Designing a nanobody against a BppU N-terminal domain-containing protein

A loop glycine was the most distinctive residue of the target site: although it had no side chain, leucine, arginine and tyrosine side chains from the binder all converged on it. The target was a BppU N-terminal domain-containing protein from Pseudomonadota, possibly a single domain of it, and the binder was a nanobody.

Target sequence: MAVTVKSAENFSIDQGADFSRTLTVTTDGTTAYDISGLTLQAQMRKSYASTAATTFTCTIVSGTAGTYKLELTDVVTAALDGDTRYVYDVELILADSTIEKVHHGIITVNAEATKI

Starting nanobody: QVQLVESGGGLVQPGGSLRLSCAASGFTGTILSMGWYRQAPGKQRELVARFQSDGSTYYADSVKGRFTISGDNAKNTVYLQMNSLKPEDTAVYYCNAIIRAASYGGRAQPYWGQGTQVTVSS

Predicted starting complex, target first:
Amino acid sequence: MAVTVKSAENFSIDQGADFSRTLTVTTDGTTAYDISGLTLQAQMRKSYASTAATTFTCTIVSGTAGTYKLELTDVVTAALDGDTRYVYDVELILADSTIEKVHHGIITVNAEATKI
Amino acid sequence: QVQLVESGGGLVQPGGSLRLSCAASGFTGTILSMGWYRQAPGKQRELVARFQSDGSTYYADSVKGRFTISGDNAKNTVYLQMNSLKPEDTAVYYCNAIIRAASYGGRAQPYWGQGTQVTVSS
């Protein structure tokens, strides 16, 4: 049985800007799950059929509070397609090495006007 | 094939010290984290310490202040300095690495070493 619940979170990313968002892993939507010492991974893609993926940097903020950040640098976001919708998900690797999906959603990439 | 090679285990008296090392090889891709688990006879395997690729560390409460984990990302190696060892630290210590292999679309998976015995007794 899963020990976390999968939550939906949608974001916008501005092309060419640093991206950072804090998320919370929970057991039931409200109760934080302790992620101390664990590892997260996350990718975004245009579709499930796409072979191209953009990989997030995942960093634990407070393990006992279940909080972590998803981040992309401005160089990475500049390479995304503007005015384009992506899907993403986040996986938590548990202490027993099982993998749980903890977040998913839609990411909209906003095109940039400044290109210098 | 991914290989994790542990070394540094052994027999030591209470209050003594040991230093474990674990080197990862045989992969293409990125190590996200490396850590140490231990398992005493009749007990479940427990996470002892973890070194994340960003340099952050985690320690179980039972070892805080006595154990120090460090990493050399250039050598794909993690170290566990174990000081002030107690009989209850006796266990097989397993190296664990979370590695994102290029060939799996960038998906990370856990890998385990064979284990090294640490025995603390007088």
């Amino acid at each position: 049985m899963a020990v976390t619940v999968k939550s939906a979170e949608n974001f916008s990313i501005d092309q060419g800007a640093d991206f950072s968002r804090t998320l919370t892993v929970t057991t039931d939507g409200t109760t934080a799950y302790d992620i101390s010492g664990l590892t997260l991974q996350a990718q975004m893609r245009k579709s499930y059929a796409s072979t191209a993926a953009t990989t997030f940097t995942c960093t634990i903020v407070s393990g006992t509070a279940g909080t972590y950040k998803l981040e992309l640098t401005d160089v990475v976001t500049a390479a995304l397609d503007g005015d384009t919708r992506y899907v993403y998900d986040v996986e938590l690797i548990l202490a027993d090495s099982t993998i749980e999906k903890v977040h998913h959603g839609i990411i909209t990439v906003n095109a940039e006007a400044t290109k210098i | 094939q991914v290989q994790l090679v542990e070394s540094g285990g052994g027999l030591v008296q209470p209050g003594g010290s040991l230093r474990l090392s674990c080197a990862a090889s045989g992969f293409t891709g990125t190590i996200l984290s490396m850590g140490w688990y231990r398992q005493a006879p009749g007990k479940q395997r427990e996470l002892v310490a973890r070194f994340q690729s960003d340099g952050s560390t985690y320690y179980a409460d039972s070892v805080k202040g006595r154990f120090t984990i460090s990493g050399d990302n250039a050598k794909n190696t993690v170290y566990l300095q174990m000081n002030s060892l107690k009989p209850e630290d006796t266990a097989v210590y397993y190296c664990n690495a979370i590695i994102r292999a290029a060939s799996y679309g960038g998906r990370a998976q856990p890998y385990w070493g064979q284990g090294t015995q640490v025995t603390v007794s007088s």

Every structure, and every verdict on whether a swap strengthened, weakened or preserved binding, came from computation rather than measurement. Residues are numbered sequentially along each chain, not by an antibody scheme.

In the starting model, the binder's second antigen-binding loop (CDR2) and nearby framework surrounded that glycine, Gly37. CDR1 met target Thr39, and the CDR3 backbone hydrogen-bonded to target Gln41 and Gln43 along a strand. Each variant was made from, and compared with, the best design at that point, called the parent sequence. All swaps were in the binder.

1. The first variant changed isoleucine 98 to threonine and arginine 107 to asparagine, both in CDR3. Ile98 had rested against target Thr39 and Ile93, while Arg107 had formed a salt bridge with target Glu91, close to the like charge of Lys101. With these swaps in place, the binder was predicted to bind far worse. No reliable pose emerged. Lost hydrophobic packing, the lost salt bridge or both could have been responsible.

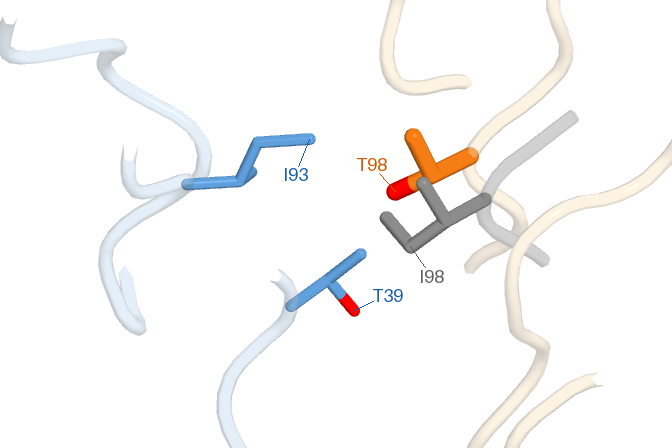
Isoleucine 98 to threonine beside target Thr39 and Ile93, with the old side chain gray, the new one orange and target residues blue. The close-ups each come from a single predicted structure, whose polar contacts are dashed; only those that persist from model to model count as bonds in the text.

2. This variant combined tyrosine 58 to serine in CDR2 with glycine 105 to alanine in CDR3. Tyr58 had covered target Ser36 and Gly37, and the Gly105 backbone had hydrogen-bonded to target Gln43. The model suggested an affinity far lower than before. The binder could not be placed with confidence, and the effect of removing a ring could not be separated from that of restricting a flexible backbone.

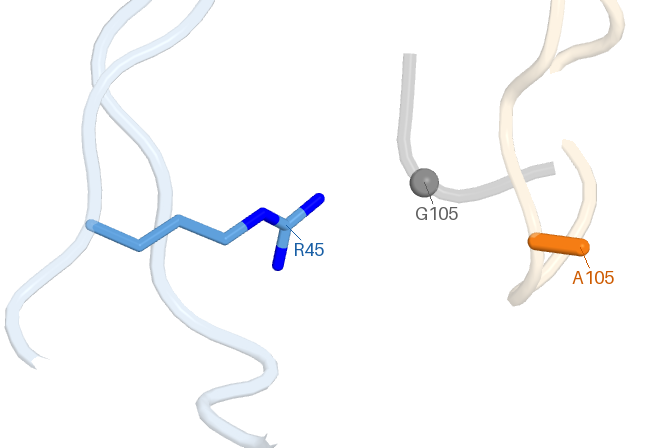
Glycine 105 to alanine, with target Arg45.

3. A single swap took isoleucine 98 to tyrosine, at the CDR3 contact with target Thr39 and Ile93. Predicted affinity decreased sharply, and no dependable complex was found. The ring was probably too bulky for a space that suited a branched aliphatic chain. Since the smaller threonine had also appeared in an unfavorable pair, this position may have required a close fit.

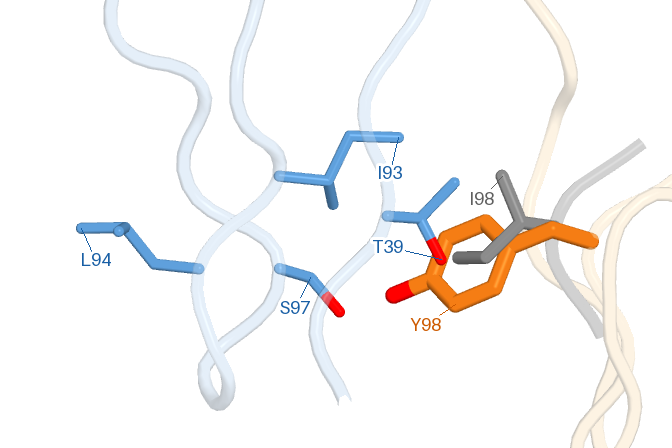
Isoleucine 98 to tyrosine among target Thr39, Ile93, Leu94 and Ser97.

4. Tyrosine 58 to serine was next made alone, removing the ring that lay over target Ser36 and Gly37. Modeling suggested that this greatly loosened binding, and it left the pose uncertain. The swap was therefore damaging even without Ala105. A glycine leaves its backbone exposed, and a flat ring can plausibly cover such a surface in a way that serine cannot.

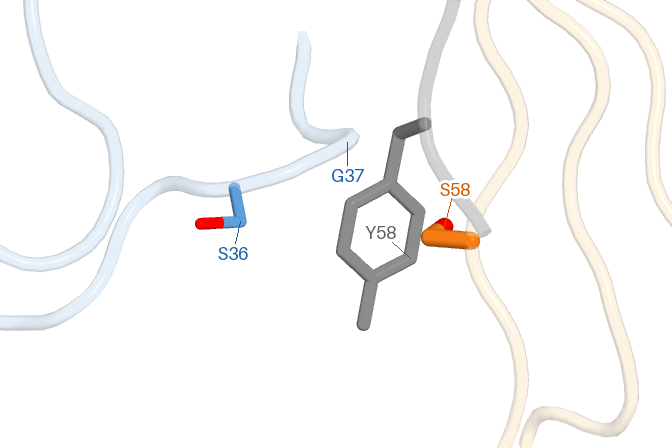
Tyrosine 58 to serine beside target Ser36 and Gly37.

5. This variant changed glutamine 52 to tryptophan in CDR2, where Gln52 had hydrogen-bonded to the backbone of target Leu38. With the swap made, the binder was expected to bind better. Trp52 lay against target Gly37 and hydrogen-bonded to Thr39, and elsewhere binder Arg107 gained packing against target Glu91. The indole probably helped by offering a broad face while still supplying a hydrogen bond donor. This variant became the parent sequence.

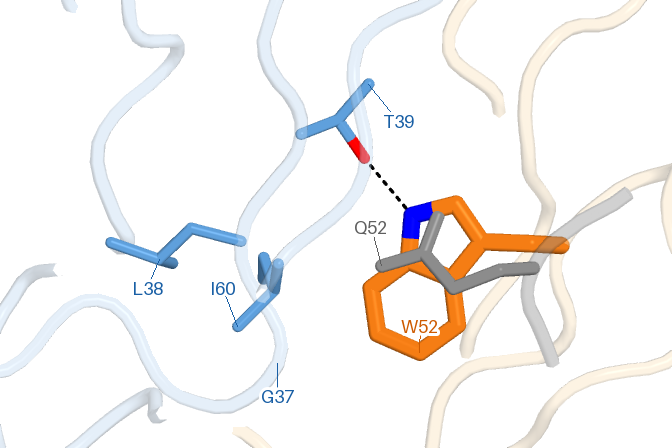
Glutamine 52 to tryptophan, with target Gly37, Leu38, Thr39 and Ile60.

6. Aspartate 54 to tyrosine in CDR2 was paired with arginine 107 to tyrosine in CDR3. Asp54 had made no lasting target contact, and Arg107 had paired with target Glu91 near Lys101. With both tyrosines in place, the binder was predicted to bind far better. Tyr54 leaned on target Thr59 and hydrogen-bonded to the Ile60 backbone. Tyr107 settled among target Gln41, Ala42, Gln43, Asp89 and Glu91, hydrogen-bonding to the backbones of Gln43 and Asp89 and to the Asp89 side chain. Binder Trp52 also reached target Ile60 and the Leu38 backbone. The added packing and hydrogen bonds, perhaps with relief of repulsion from Lys101, apparently outweighed the salt bridge, though neither swap could be credited alone. Both were carried forward.

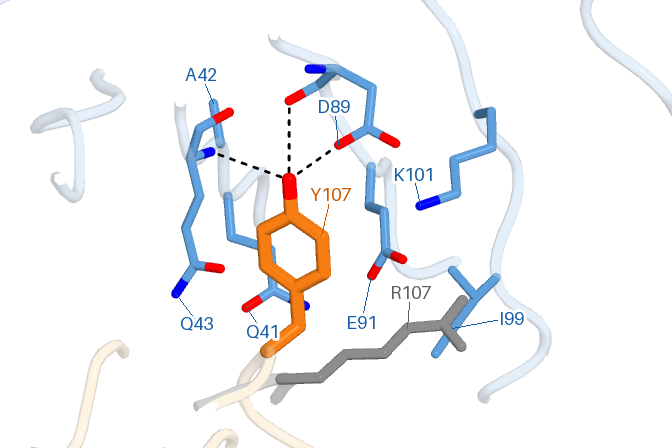
Arginine 107 to tyrosine among target Gln41, Ala42, Gln43, Asp89, Glu91 and Lys101.

7. The next swaps were arginine 50 to leucine in CDR2 and glycine 106 to proline in CDR3. Arg50 had hydrogen-bonded to the backbone of target Gly37, and the Gly106 backbone to target Gln43. The model put affinity far lower than before and offered no trustworthy pose. Leucine's side chain cannot hydrogen-bond, and proline stiffens the backbone and lacks an amide hydrogen, so either might have been at fault.

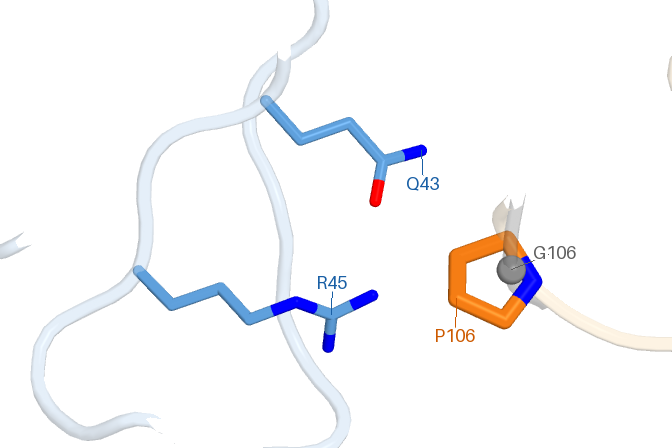
Glycine 106 to proline, laid onto the earlier design's pose near target Gln43 and Arg45.

8. Changing tryptophan 52 to arginine replaced a residue that had touched target Gly37, Leu38 and Ile60 and hydrogen-bonded to Thr39 and the Leu38 backbone. Computed affinity decreased steeply, with no well-defined complex. Since neutral glutamine had been tolerated here, the likely trouble was a long, charged chain in a partly buried spot, on top of the lost ring.

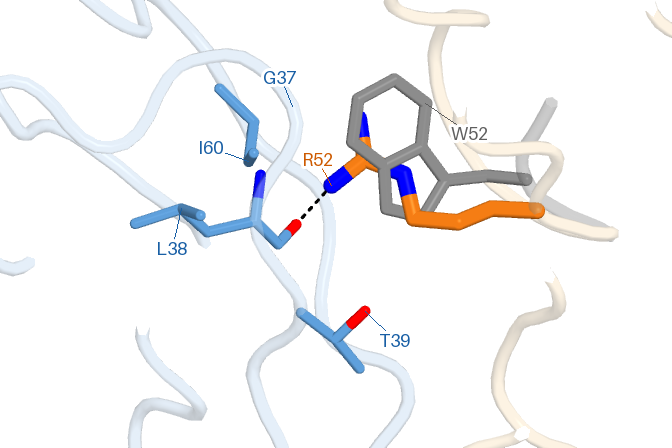
Tryptophan 52 to arginine, with target Gly37, Leu38, Thr39 and Ile60.

9. This variant took tyrosine 58 to asparagine, at the contact with target Ser36 and Gly37. Relative to the parent sequence, modeled binding loosened greatly, and the binder's position became uncertain. Like serine, asparagine was probably too small and polar to cover the loop.

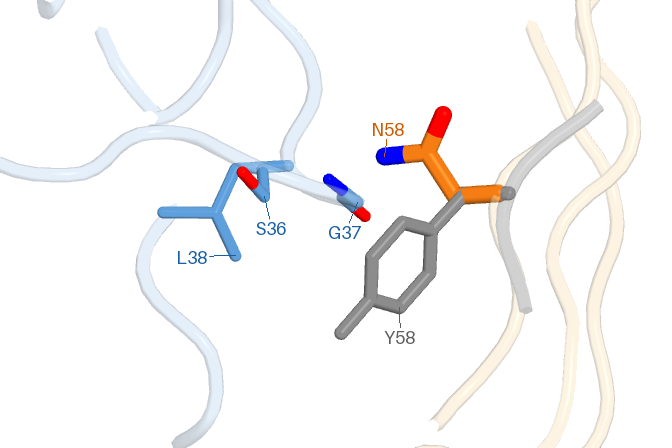
Tyrosine 58 to asparagine, laid onto the earlier design's pose beside target Ser36, Gly37 and Leu38.

10. Leucine 32 to tryptophan in CDR1 came with tyrosine 58 to histidine. Leu32 had touched target Thr39, and Tyr58 had covered target Ser36 and Gly37. With these swaps made, the binder was expected to bind worse. His58 kept the loop contacts, while Trp32 left Thr39 to hydrogen-bond to target Gln41 and rest on Thr55. Binder Arg100 also gained a hydrogen bond to Thr55. These contacts did not readily explain the decline, and the parent sequence was kept.

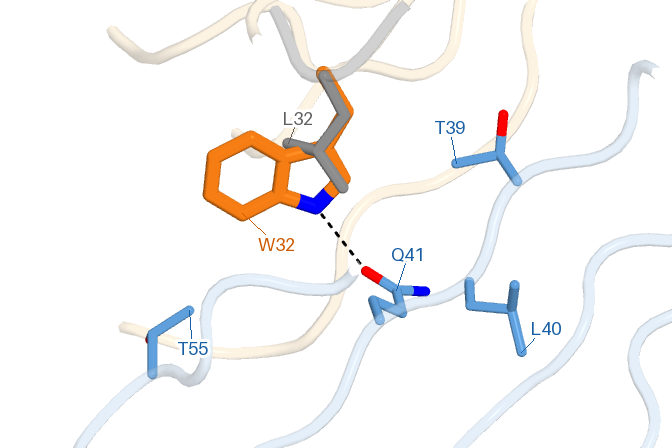
Leucine 32 to tryptophan, with target Thr39, Leu40, Gln41 and Thr55.

11. This variant combined tryptophan 52 to tyrosine with alanine 108 to glycine in CDR3. Trp52 had contacted target Gly37, Leu38, Thr39 and Ile60, and the Ala108 backbone had hydrogen-bonded to target Gln41. With the pair in place, the binder was predicted to bind better. Tyr52 kept the packing and the Leu38 backbone bond, and exchanged the Thr39 hydrogen bond for one to the Gly37 backbone. Gly108 retained the bond to Gln41, which binder Leu32 now also touched. A better-fitting ring, a closer approach without the methyl group, or both may have helped. Both swaps entered the parent sequence.

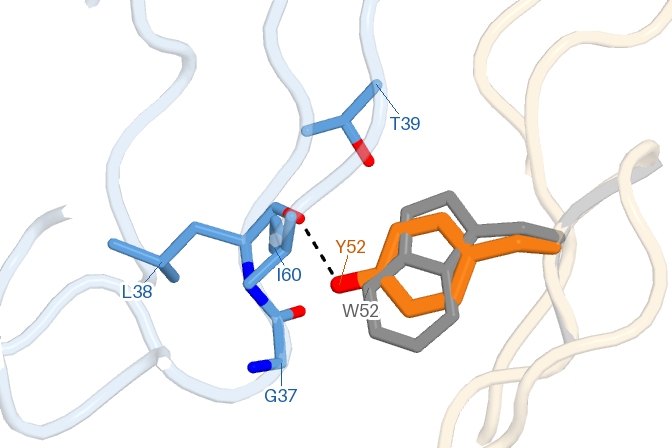
Tryptophan 52 to tyrosine, with target Gly37, Leu38, Thr39 and Ile60.

12. Serine 33 to glutamate in CDR1 was paired with tyrosine 58 to leucine. Ser33 had hydrogen-bonded to target Thr39, and Tyr58 had lain over target Ser36 and Gly37. The model suggested much lower affinity and could not settle on a pose. Glutamate may have crowded a short polar contact, and leucine lacked a flat face, but their effects were not separated.

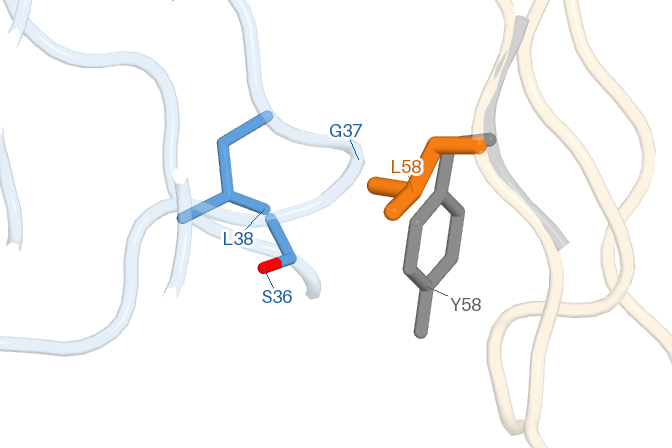
Tyrosine 58 to leucine, laid onto the earlier design's pose beside target Ser36, Gly37 and Leu38.

13. The next swaps were leucine 32 to glutamine and tyrosine 54 to glutamine. Leu32 had touched target Thr39 and Gln41, and Tyr54 had engaged target Thr59 and the Ile60 backbone. The variant's predicted affinity decreased. Gln32 only grazed Gln41, Gln54 hydrogen-bonded to the backbone of target Cys58 instead, and binder Tyr52 lost touch with Ile60. The replacement hydrogen bond apparently did not make up for the thinner packing.

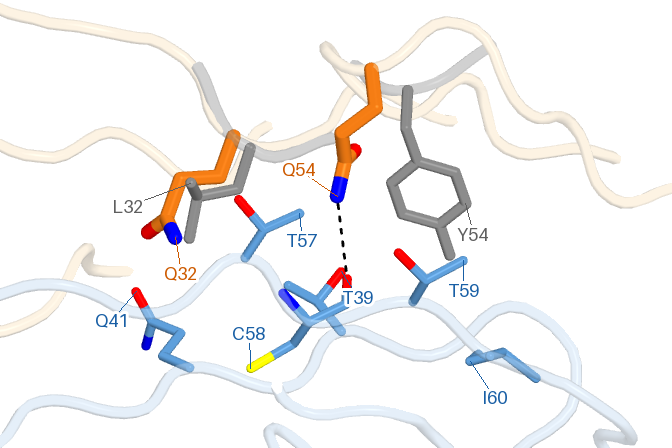
Tyrosine 54 to glutamine and leucine 32 to glutamine, with target Thr39, Gln41, Cys58, Thr59 and Ile60.

14. Tyrosine 58 to lysine came with glycine 108 to proline. The ring had covered target Ser36 and Gly37, and the glycine backbone had hydrogen-bonded to target Gln41. Modeling indicated far looser binding than for the parent sequence, with no credible placement. Lysine may have covered the loop poorly, and proline may have distorted the backbone next to Gln41.

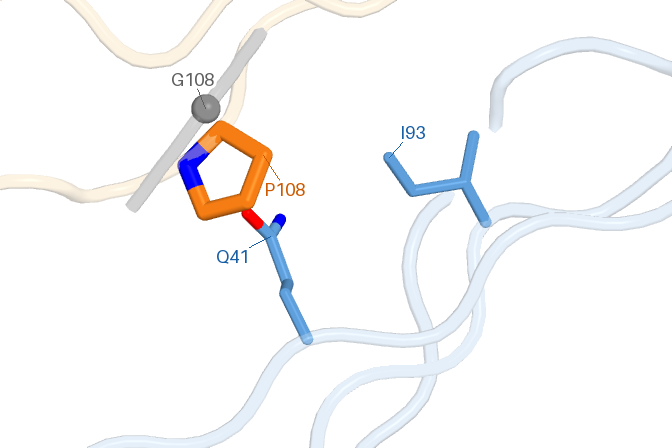
Glycine 108 to proline, laid onto the earlier design's pose near target Gln41 and Ile93.

15. A single swap took tyrosine 58 to tryptophan, again over target Ser36 and Gly37. With it made, the binder was expected to bind about equally well. Trp58 covered the same residues, suggesting that an aromatic face mattered here more than the tyrosine hydroxyl. The parent sequence kept Tyr58.

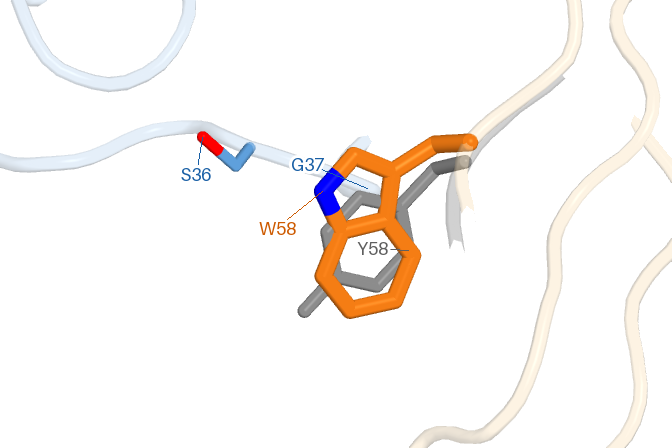
Tyrosine 58 to tryptophan beside target Ser36 and Gly37.

16. This variant changed tyrosine 52 to arginine and tyrosine 107 to arginine. Tyr52 had contacted target Gly37, Leu38 and Ile60, while Tyr107 had sat among target Gln41, Ala42, Gln43, Asp89 and Glu91. With both arginines in place, the binder was predicted to bind far worse, and no reliable complex emerged. Arg52 had been damaging alone and might have sufficed, so the cost of restoring Arg107 remained unknown.

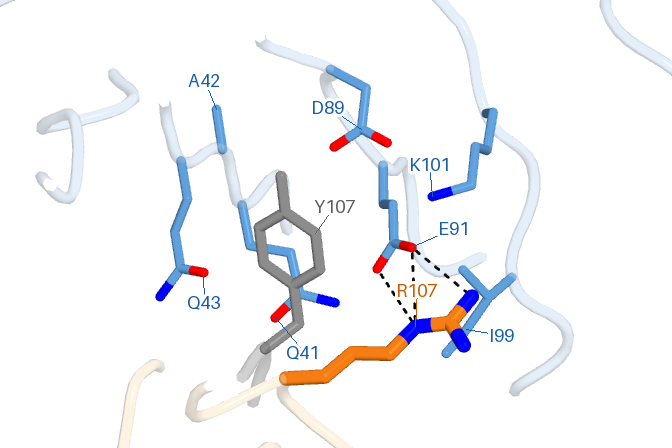
Tyrosine 107 to arginine among target Gln41, Ala42, Gln43, Asp89, Glu91 and Lys101.

17. Changing glycine 108 to serine added a small side chain where the backbone had hydrogen-bonded to target Gln41. The model left affinity far lower than before. Ser108 touched and hydrogen-bonded to Gln41, but binder Leu32 lost its packing on that residue, and binder Tyr107 lost its packing on both Gln41 and Ala42. Serine probably acted as a wedge that displaced its neighbors, in a space that had tolerated the slightly smaller alanine.

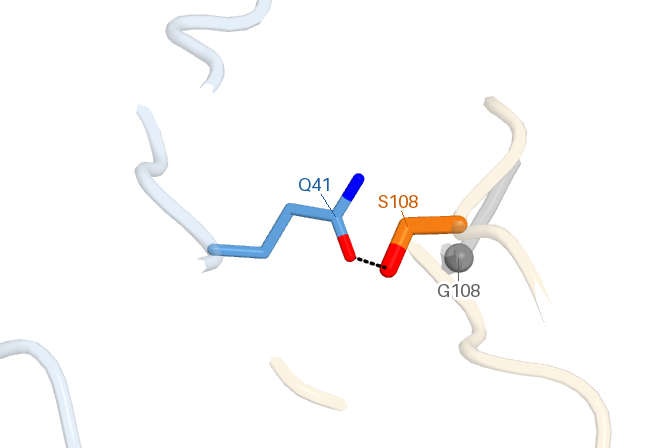
Glycine 108 to serine beside target Gln41.

The best design overall was variant 11, which had a confidently modeled interface and was predicted to bind far better than the start. Its net swaps were glutamine 52 to tyrosine, aspartate 54 to tyrosine, arginine 107 to tyrosine and alanine 108 to glycine.

Final nanobody: QVQLVESGGGLVQPGGSLRLSCAASGFTGTILSMGWYRQAPGKQRELVARFYSYGSTYYADSVKGRFTISGDNAKNTVYLQMNSLKPEDTAVYYCNAIIRAASYGGYGQPYWGQGTQVTVSS

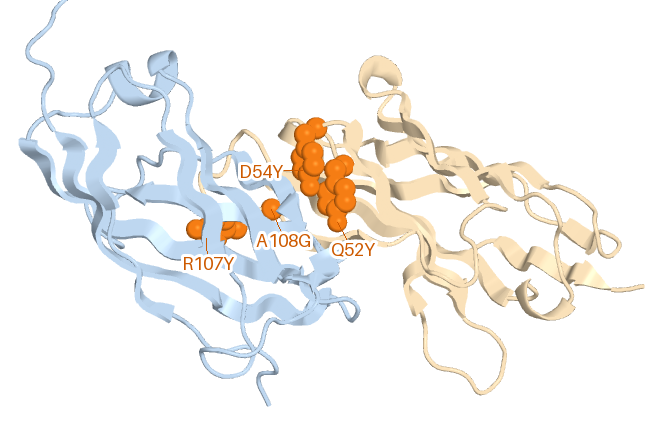
The whole final complex, with the target pale blue, the binder pale orange and the side chains that differ from the start as orange spheres.

Against this target, the predictions favored aromatic rings that covered exposed backbone and, where possible, hydrogen-bonded to it. In CDR2, that meant tyrosine or tryptophan at positions 52 and 58 around target Gly37, with Tyr54 reaching target Thr59 and Ile60. In CDR3, the favored design placed Tyr107 between the target strands bearing Gln43 and Asp89, flanked by glycines at 105, 106 and 108 whose backbones bonded along target Gln41, Gln43 and Arg45. The three new tyrosines and Gly108 all arrived in paired swaps, so their individual contributions remained inferences.

The predictions also favored keeping aliphatic Ile98 and, less certainly, Leu32 against target Thr39, along with the hydrogen bonds from Ser33 and Arg50. Binder Tyr37, Leu47, Pro110 and Trp112 completed the interface but were never varied. The clearest things to avoid were small polar residues at 58, arginine at 52, tyrosine at 98 and serine at 108, while proline at 106 or 108 was suspect from paired swaps only. A new hydrogen bond was not favored when it came at the expense of neighboring packing.